User: How does an antibody suit a surface where small hydrophobic patches lie among charged side chains and exposed backbone? The target is a DUF4325 domain-containing protein from Burkholderiales.

Target: MSKMIKIATDFSEAPAGRFYDDGPFPGAKFRDEILVPAIREYESVLIDLDGTAGYGSSFLEEAFGGAVRLMKLSVAAASAAIKFKSSDESLVMEIQTYIRDAAAS

Starting Fv: VH: QVQLVQSGAEVKKPGASVKLSCKASGYDFDDYLAHWVRQAPGQSLEWLGWIDPGIGFTQYSQKFQDRVTITRDTSARTSYMELSSLRSGDTAVYFCARDNEDSEDPLIEYWGKGTLVTVSS VL: DIQMTQSPDSLAVSLGERATINCKSSQSLSDSWNQVDDLAWYQQKPGQPPKVLIYWASKRASGVPDRFSASGSGTDFTLTISSLQAADVAVYYCHQYFFQPLTFGQGTKVEIK

Predicted structure:
């Protein structure tokens, strides 16, 4: 069973910040409450990145890089478990960098 | 050269369990996903799941999630697949396989020779 | 689940002639991660495991002869054997590795006419 997560509707239209102290919808909250539980529960997770006011690098790095660190995922495991839908190709490429860097640490 | 050596054929009765093994050589076992895939006689291939041997993390096809368990023994460079509550429809050749190192995707590239499991009453 | 449907189920082709196999997925296989389509083609001979021929929809795996080629994107994909040889008699499967569960087409049996 696959899970679609649209960040704009399932989390926030304006996600921002890295840690819980940075505001109401930081990357750590998305990681802990939505992303990691979905990776553990479903066969596949599709992340729809469209429809927000944008993303800061600290949000993306903590959400996705943070998930890789917490679960100790390899790049192969992360790529298998997490897929992306985005009208902005550069956004997915940025997330790839965070995942690769987190897997290497 | 990558080699995957699978355990021998099994004959089981309905309701039993089977545990198959797959010993890896020629690569760093911890660095690649180990897949399990089956093929019933005259039918297509059916993916069961994979394990990341470095950390023991698994993902399973939902169809099999309540009956399949994939494990590993890293010191023995061996993955295992156990299927419980066997039924005649589980008669198949069971393959272990390794993913492709070039694609960063779960592309299955290297295959064992397969293990026939026959479930008959 | 992404369903993979091949056509035809079987085909008979004279030696040296072109064989064409089509594959359709129920969802797009376009992957933003690598900017490729996560579609592979496998060849399987009796009593043997599958052998990957093509991945990323069109890239030949190492050691695969030039007579094998493939094209397509999104949901529609094609494998072509430009000049069929006796060694090409096999069952061919398309396979998607975009979304789990990983799934295979029902297979196309290629025979010599």
């Amino acid at each position: 069973m696959s899970k679609m997560i649209k960040i704009a509707t399932d989390f926030s239209e304006a996600p921002a910040g890295r840690f819980y102290d940075d505001g109401p919808f930081p990357g750590a909250k998305f990681r802990d409450e939505i992303l990691v539980p979905a990776i553990r529960e479903y066969e596949s997770v599709l992340i729809d990145l469209d429809g927000t006011a944008g993303y800061g690098s600290s949000f993306l790095e903590e959400a996705f890089g943070g998930a890789v660190r917490l679960m100790k995922l390899s790049v192969a495991a992360a790529s298998a478990a997490i897929k992306f839908k985005s009208s902005d190709e550069s956004l997915v490429m940025e997330i790839q960098t965070y995942i690769r860097d987190a897997a290497a640490s | 050269q990558v080699q995957l050596v699978q355990s021998g054929a099994e004959v089981k009765k309905p309701g039993a369990s089977v545990k198959l093994s797959c010993k890896a050589s020629g690569y760093d076992f911890d660095d690649y996903l180990a897949h399990w895939v089956r093929q019933a006689p005259g039918q297509s291939l059916e993916w069961l799941g994979w394990i990341d041997p470095g950390i023991g993390f698994t993902q399973y096809s939902q169809k099999f999630q309540d009956r399949v368990t994939i494990t590993r023994d890293t010191s023995a460079r061996t993955s295992y697949m156990e299927l419980s509550s066997l039924r005649s429809g589980d008669t198949a050749v069971y393959f272990c396989a390794r993913d492709n190192e070039d694609s960063e995707d779960p592309l299955i590239e290297y295959w064992g020779k397969g293990t026939l499991v026959t479930v008959s009453s | 689940d992404i369903q993979m449907t091949q056509s035809p189920d079987s085909l008979a082709v004279s030696l040296g002639e072109r064989a064409t196999i089509n594959c359709k997925s129920s969802q797009s296989l376009s992957d933003s991660w690598n900017q490729v389509d996560d579609l592979a083609w496998y060849q399987q001979k009796p009593g043997q495991p599958p052998k990957v021929l093509i991945y990323w929809a069109s890239k030949r795996a190492s050691g695969v002869p030039d007579r094998f080629s493939a094209s397509g994107s999104g949901t529609d994909f094609t494998l072509t054997i430009s000049s069929l040889q006796a060694a090409d008699v096999a069952v061919y499967y398309c396979h998607q590795y975009f979304f789990q569960p990983l799934t295979f087409g029902q297979g196309t049996k290629v025979e010599i006419k």

Model: It has to balance packing against polar pairing. All structures and binding effects here are predictions, not experimental findings. Numbering is sequential along each chain; antibody residues carry VH or VL, and the rest are the target's.

User: Take tyrosine in place of VL Phe98, which rests against Lys83 from CDR-L3. This variant and the start bind about equally: true or false?

Model: True, as predicted, so the start remains the current lead. The ring still meets Lys83, and the hydroxyl apparently adds little.

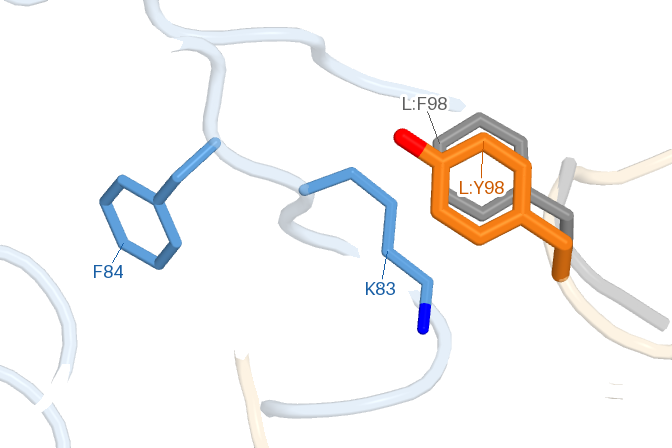
Tyrosine in place of VL Phe98 near Lys83 and Phe84, with the old side chain gray, the new orange and target residues blue. Here and below, any dashes link polar atoms that lie close in one sampled model; the text follows the consensus of the predictions, so the two can differ.

User: Gain, loss or no change from that tyrosine plus tryptophan in place of VL Asp38, a CDR-L1 salt-bridge partner of Lys83?

Model: A large predicted loss, with no reliable pose. Since the tyrosine alone is tolerated, the likely cause is tryptophan replacing a charge with bulk.

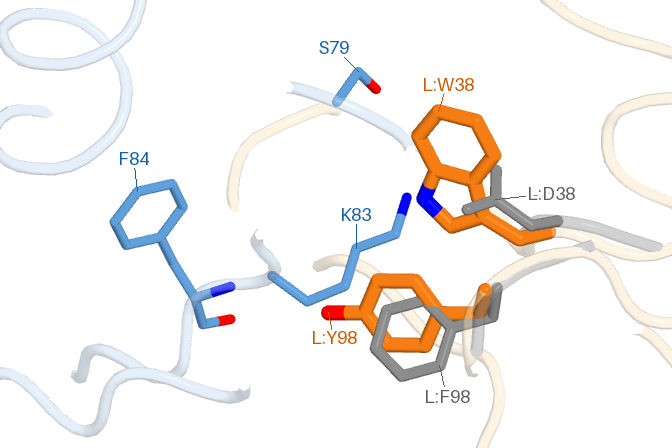
VL Tyr98 and VL Trp38 laid onto the earlier pose, near Ser79, Lys83 and Phe84.

User: In CDR-H2, VH Gln59 hydrogen-bonds to the Ile39 and Tyr42 backbone, while VL Pro101 touches Glu43. With phenylalanine and lysine in their respective places, does the variant bind less well?

Model: Yes, far less well in the prediction. No dependable pose emerges. Lost hydrogen bonds or a loosened CDR-L3 could be responsible.

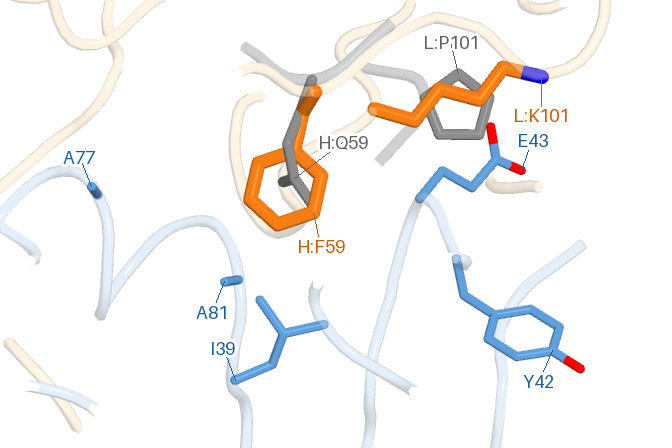
Substitutions to VH Phe59 and VL Lys101, with Ile39, Tyr42 and Glu43.

User: Is leucine in place of VL Phe99 deleterious? That CDR-L3 ring contacts Ser2, Ser44, Leu46 and Lys83.

Model: No, it is predicted to be highly advantageous and becomes the current lead. Leucine keeps only Lys83, but VL Ser32 gains hydrogen bonds to the Phe84 and Ser86 backbone, and the VL Gln100 backbone bonds to Ser2. A smaller hydrophobe may let both loops settle better.

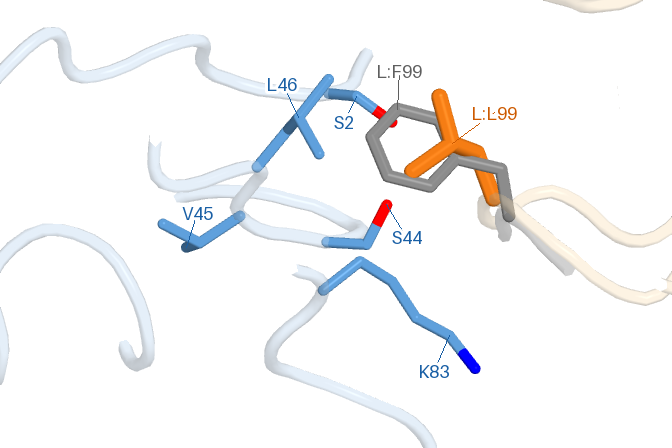
Leucine in place of VL Phe99, with Ser2, Ser44, Leu46 and Lys83.

User: With glutamine in place of VL Leu99, which leans on Lys83, is the variant going to bind worse?

Model: Yes, much worse, as modelled. Glutamine only grazes Ser44, and VL Ser32 loses those new bonds. The position seems to need nonpolar packing.

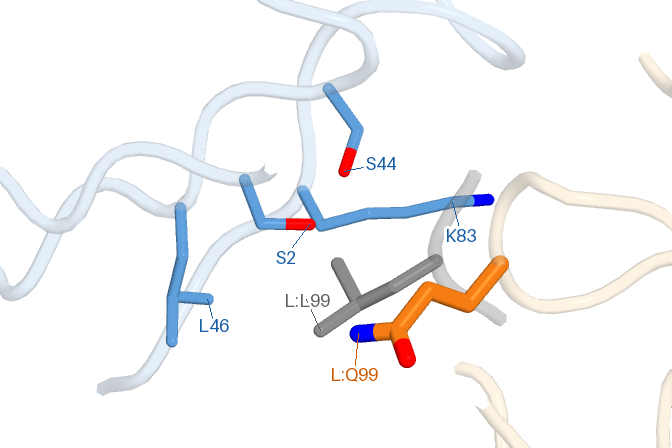
Glutamine in place of VL Leu99, with Ser44 and Lys83.

User: What would you expect from tyrosine in place of VL Asp31, which salt-bridges Lys83 from CDR-L1?

Model: Expect much weaker binding. The antibody docks differently, with tyrosine bonding to Lys3 and touching Tyr42. Exchanging the charge for a ring may destabilize the original arrangement.

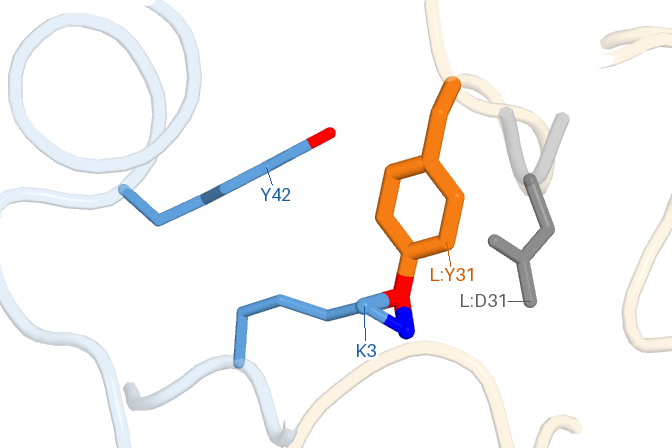
Tyrosine in place of VL Asp31 near Lys3 and Tyr42, with the old binder laid onto the new pose.

User: Consider aspartate in place of VH Ser103, which skims Val75 and Ala76 from CDR-H3. It binds about as well as the current lead: true or false?

Model: True, by prediction, so it is not kept. A backbone-to-backbone hydrogen bond with Ala76 appears, without evident benefit.

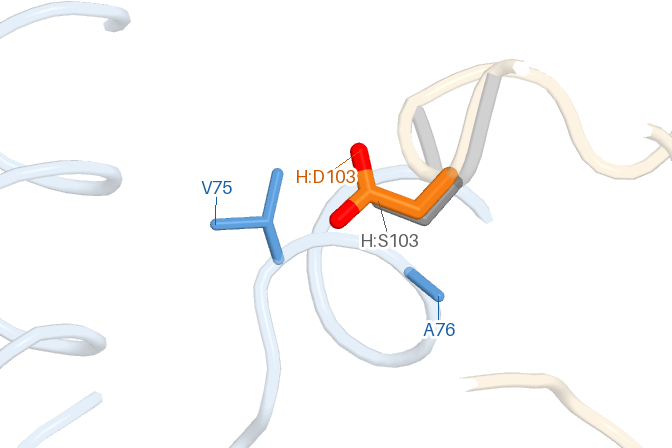
Aspartate in place of VH Ser103, with Val75 and Ala76.

User: Gain, loss or no change from leucine in place of VL Gln35, which lies against Glu89?

Model: No predicted change, and glutamine stays. Leucine also reaches Glu89, suggesting that either supplies this CDR-L1 contact.

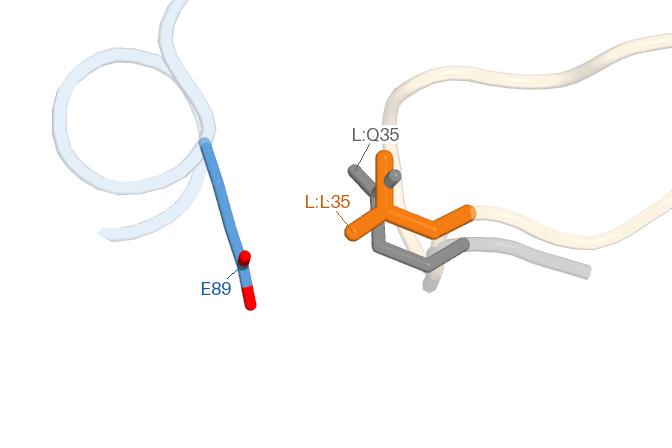
Leucine in place of VL Gln35, beside Glu89.

User: Take arginine in place of VH Gln59, which bonds to Ile39 and Tyr42 and touches Ala81, plus glutamate in place of VL Phe98, against Lys83. Does this bind less well?

Model: Yes, computed binding is far weaker. Arginine keeps those backbone bonds and adds Glu43. Glutamate bonds to Lys83 only through its backbone, and the VL Asp31 salt bridge disappears. Losing the ring may matter, but neither substitution is isolated.

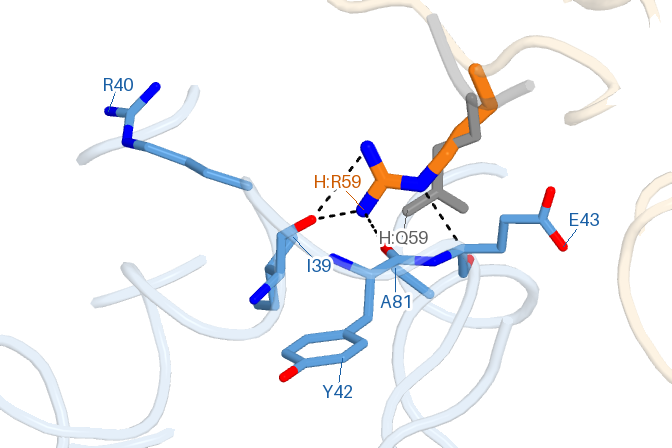
Arginine in place of VH Gln59, with Ile39, Tyr42 and Glu43.

User: Is it deleterious to put threonine in place of VH Ile55, which contacts Lys72, and proline in place of VH Ser103, loosely beside Val75 and Ala76?

Model: No, the pair is predicted to be advantageous and joins the current lead. Proline settles against Val75 and Ala76, while threonine scarcely reaches Lys72. Proline may stiffen CDR-H3 over this nonpolar patch, though either substitution could contribute.

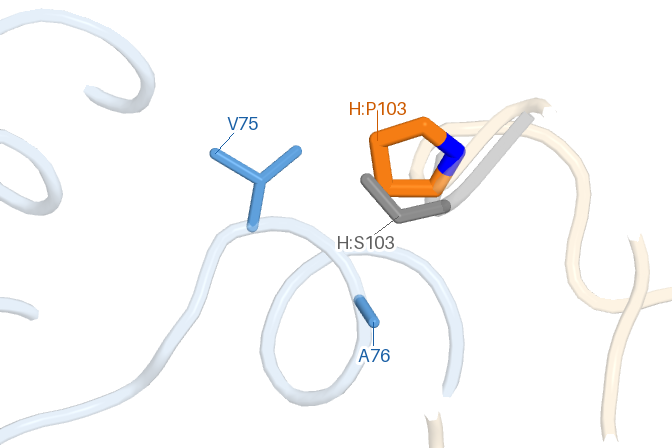
Proline in place of VH Ser103, with Val75 and Ala76.

User: VH Asp52 hydrogen-bonds to Ser74; VL Trp33 covers Phe84, Gln96 and Ile99. With glutamine and threonine in their respective places, is binding going to be worse?

Model: No, about equal in the prediction, and neither is adopted here. Glutamine adds bonds to the Lys72 and Ser74 backbone, while threonine retains only Gln96. Gains and losses may cancel.

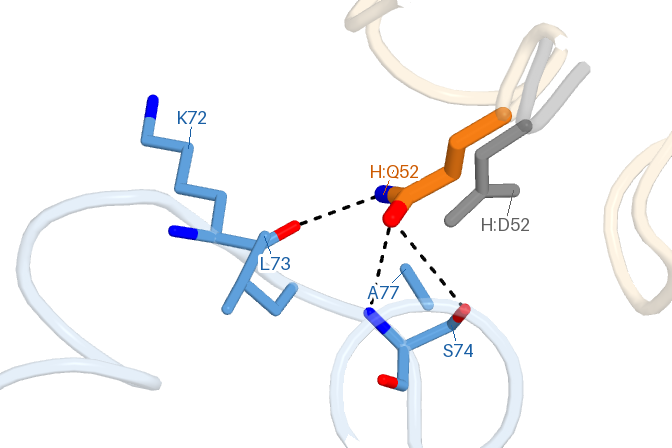
Glutamine in place of VH Asp52, with Lys72, Leu73, Ser74 and Ala77.

User: What would you expect from tyrosine in place of VH Gln59, now just brushing Ile39, Tyr42, Glu43 and Ala81, plus serine in place of VL Asp31, paired with Lys83?

Model: Expect weaker binding. Tyrosine bonds to the Ile39 and Tyr42 backbone, but serine finds no lasting partner. The missing salt bridge is a possible cause.

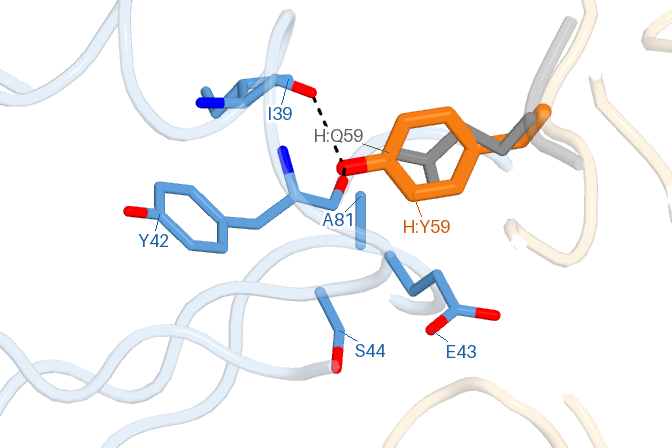
Tyrosine in place of VH Gln59, with Ile39, Tyr42, Glu43 and Ala81.

User: Take tyrosine in place of VL Ser30, which lacks a stable contact, and threonine in place of VL Trp33, over Phe84, Gln96 and Ile99. Binding stays about equal: true or false?

Model: False; predicted binding improves, and both enter the current lead. Tyrosine and VL Gln35 hydrogen-bond to Glu89, while threonine touches Gln96. Better pairing of that carboxylate may help, though tyrosine is never examined alone.

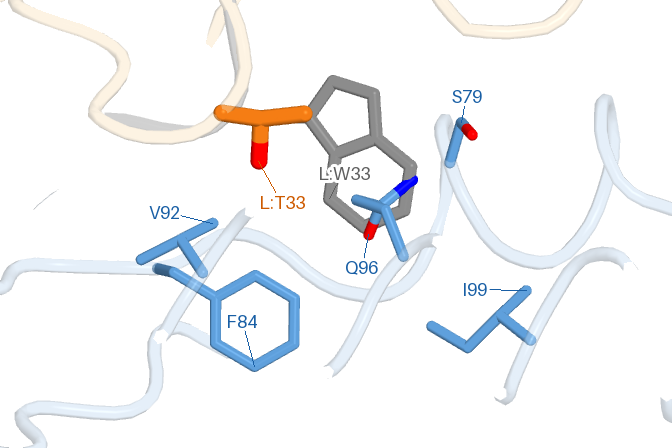
Threonine in place of VL Trp33, with Phe84, Gln96 and Ile99.

User: Gain, loss or no change from phenylalanine in place of VH Leu33, against Ala76 and Ala77, plus alanine in place of VL Ser32, bonded to the Phe84 and Ser86 backbone?

Model: No change is predicted, so the current lead stands. Phenylalanine covers the same alanines, and VL Ala32 lies against Phe84 and Val92. The VL Asp31 salt bridge, absent in the current lead, returns and perhaps offsets the lost hydrogen bonds.

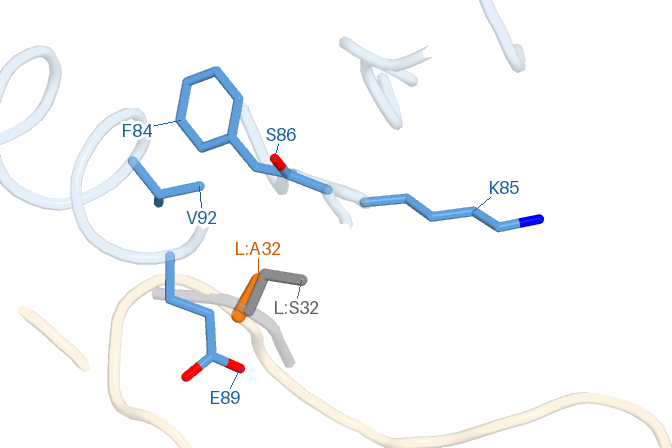
Alanine in place of VL Ser32, with Phe84, Ser86 and Val92.

User: VH Glu104 touches Val75 and salt-bridges Arg100; VL Phe98 contacts Leu46 and Lys83. With leucine and aspartate in their respective places, does the variant bind less well?

Model: Yes, far less well, as modelled. Both new residues hardly reach the target. Losing the charge pair, the ring's packing or both probably explains it.

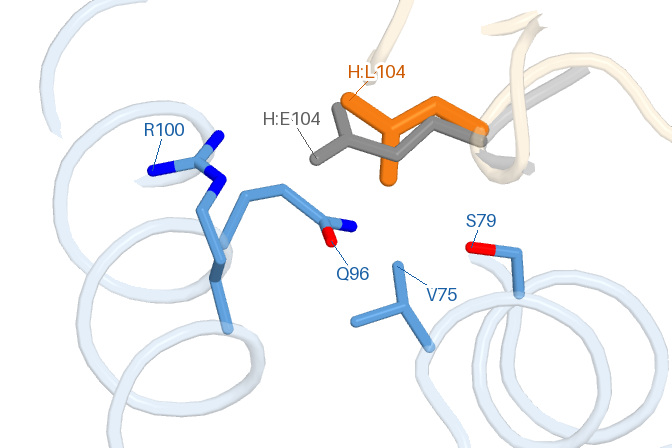
Leucine in place of VH Glu104, with Val75 and Arg100.

User: Is glutamate in place of VH Trp50, over Ala77 and Ala80, deleterious alongside glycine in place of VL Thr33, against Gln96?

Model: No, the pair is predicted to be neutral and is not kept. Both contacts fade, but VH Gln59 gains bonds to the Tyr42 and Glu43 backbone, possibly compensating.

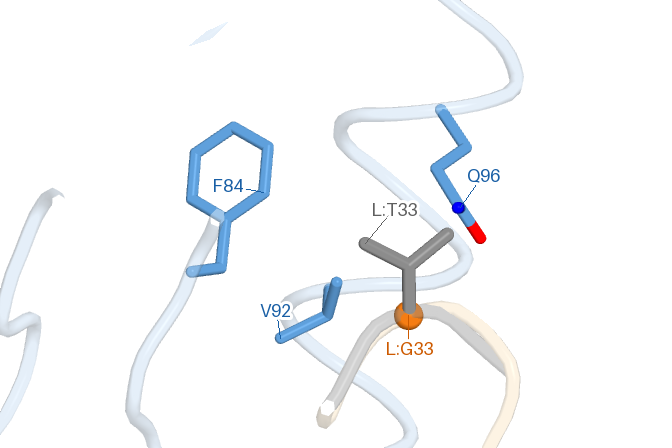
Glycine in place of VL Thr33, with Phe84, Val92 and Gln96.

User: Which design is best overall?

Model: The one combining VH Thr55, VH Pro103, VL Tyr30, VL Thr33 and VL Leu99. It is predicted to bind far better than the start, with a confidently modelled interface.

Final Fv: VH: QVQLVQSGAEVKKPGASVKLSCKASGYDFDDYLAHWVRQAPGQSLEWLGWIDPGTGFTQYSQKFQDRVTITRDTSARTSYMELSSLRSGDTAVYFCARDNEDPEDPLIEYWGKGTLVTVSS VL: DIQMTQSPDSLAVSLGERATINCKSSQSLYDSTNQVDDLAWYQQKPGQPPKVLIYWASKRASGVPDRFSASGSGTDFTLTISSLQAADVAVYYCHQYFLQPLTFGQGTKVEIK

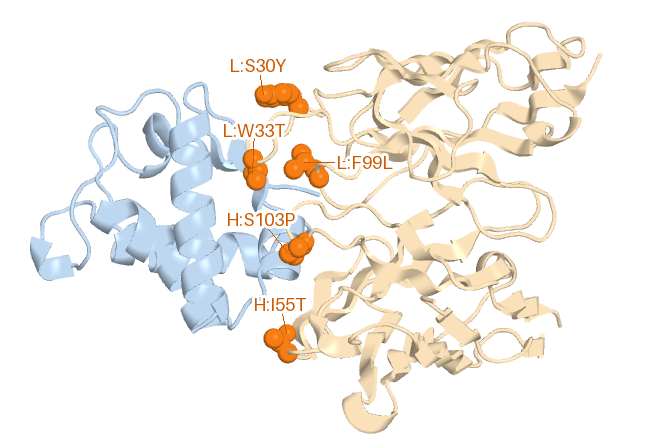
The final complex, target pale blue and binder pale orange, with substituted side chains as orange spheres.

User: What does this target want from a binder?

Model: The predictions favor nonpolar packing around Lys83: leucine rather than phenylalanine or glutamine at VL 99, and probably an aromatic ring at VL 98. Hydrogen bonds flank this patch, from VL Gln100 to Glu43 and Ser44, from the apparently replaceable VL Ser32 to the Phe84 and Ser86 backbone, and from VL Tyr30 to Glu89. Paired substitutions suggest proline at VH 103 against Val75 and Ala76, and an acid at VH 104 facing Arg100. Tryptophan seems dispensable at VL 33 and VH 50.

They disfavor bulky rings replacing the aspartates at VL 31 and VL 38. Acids at VL 98 and replacements for VH Gln59 also accompany predicted losses, although those substitutions only appear in pairs.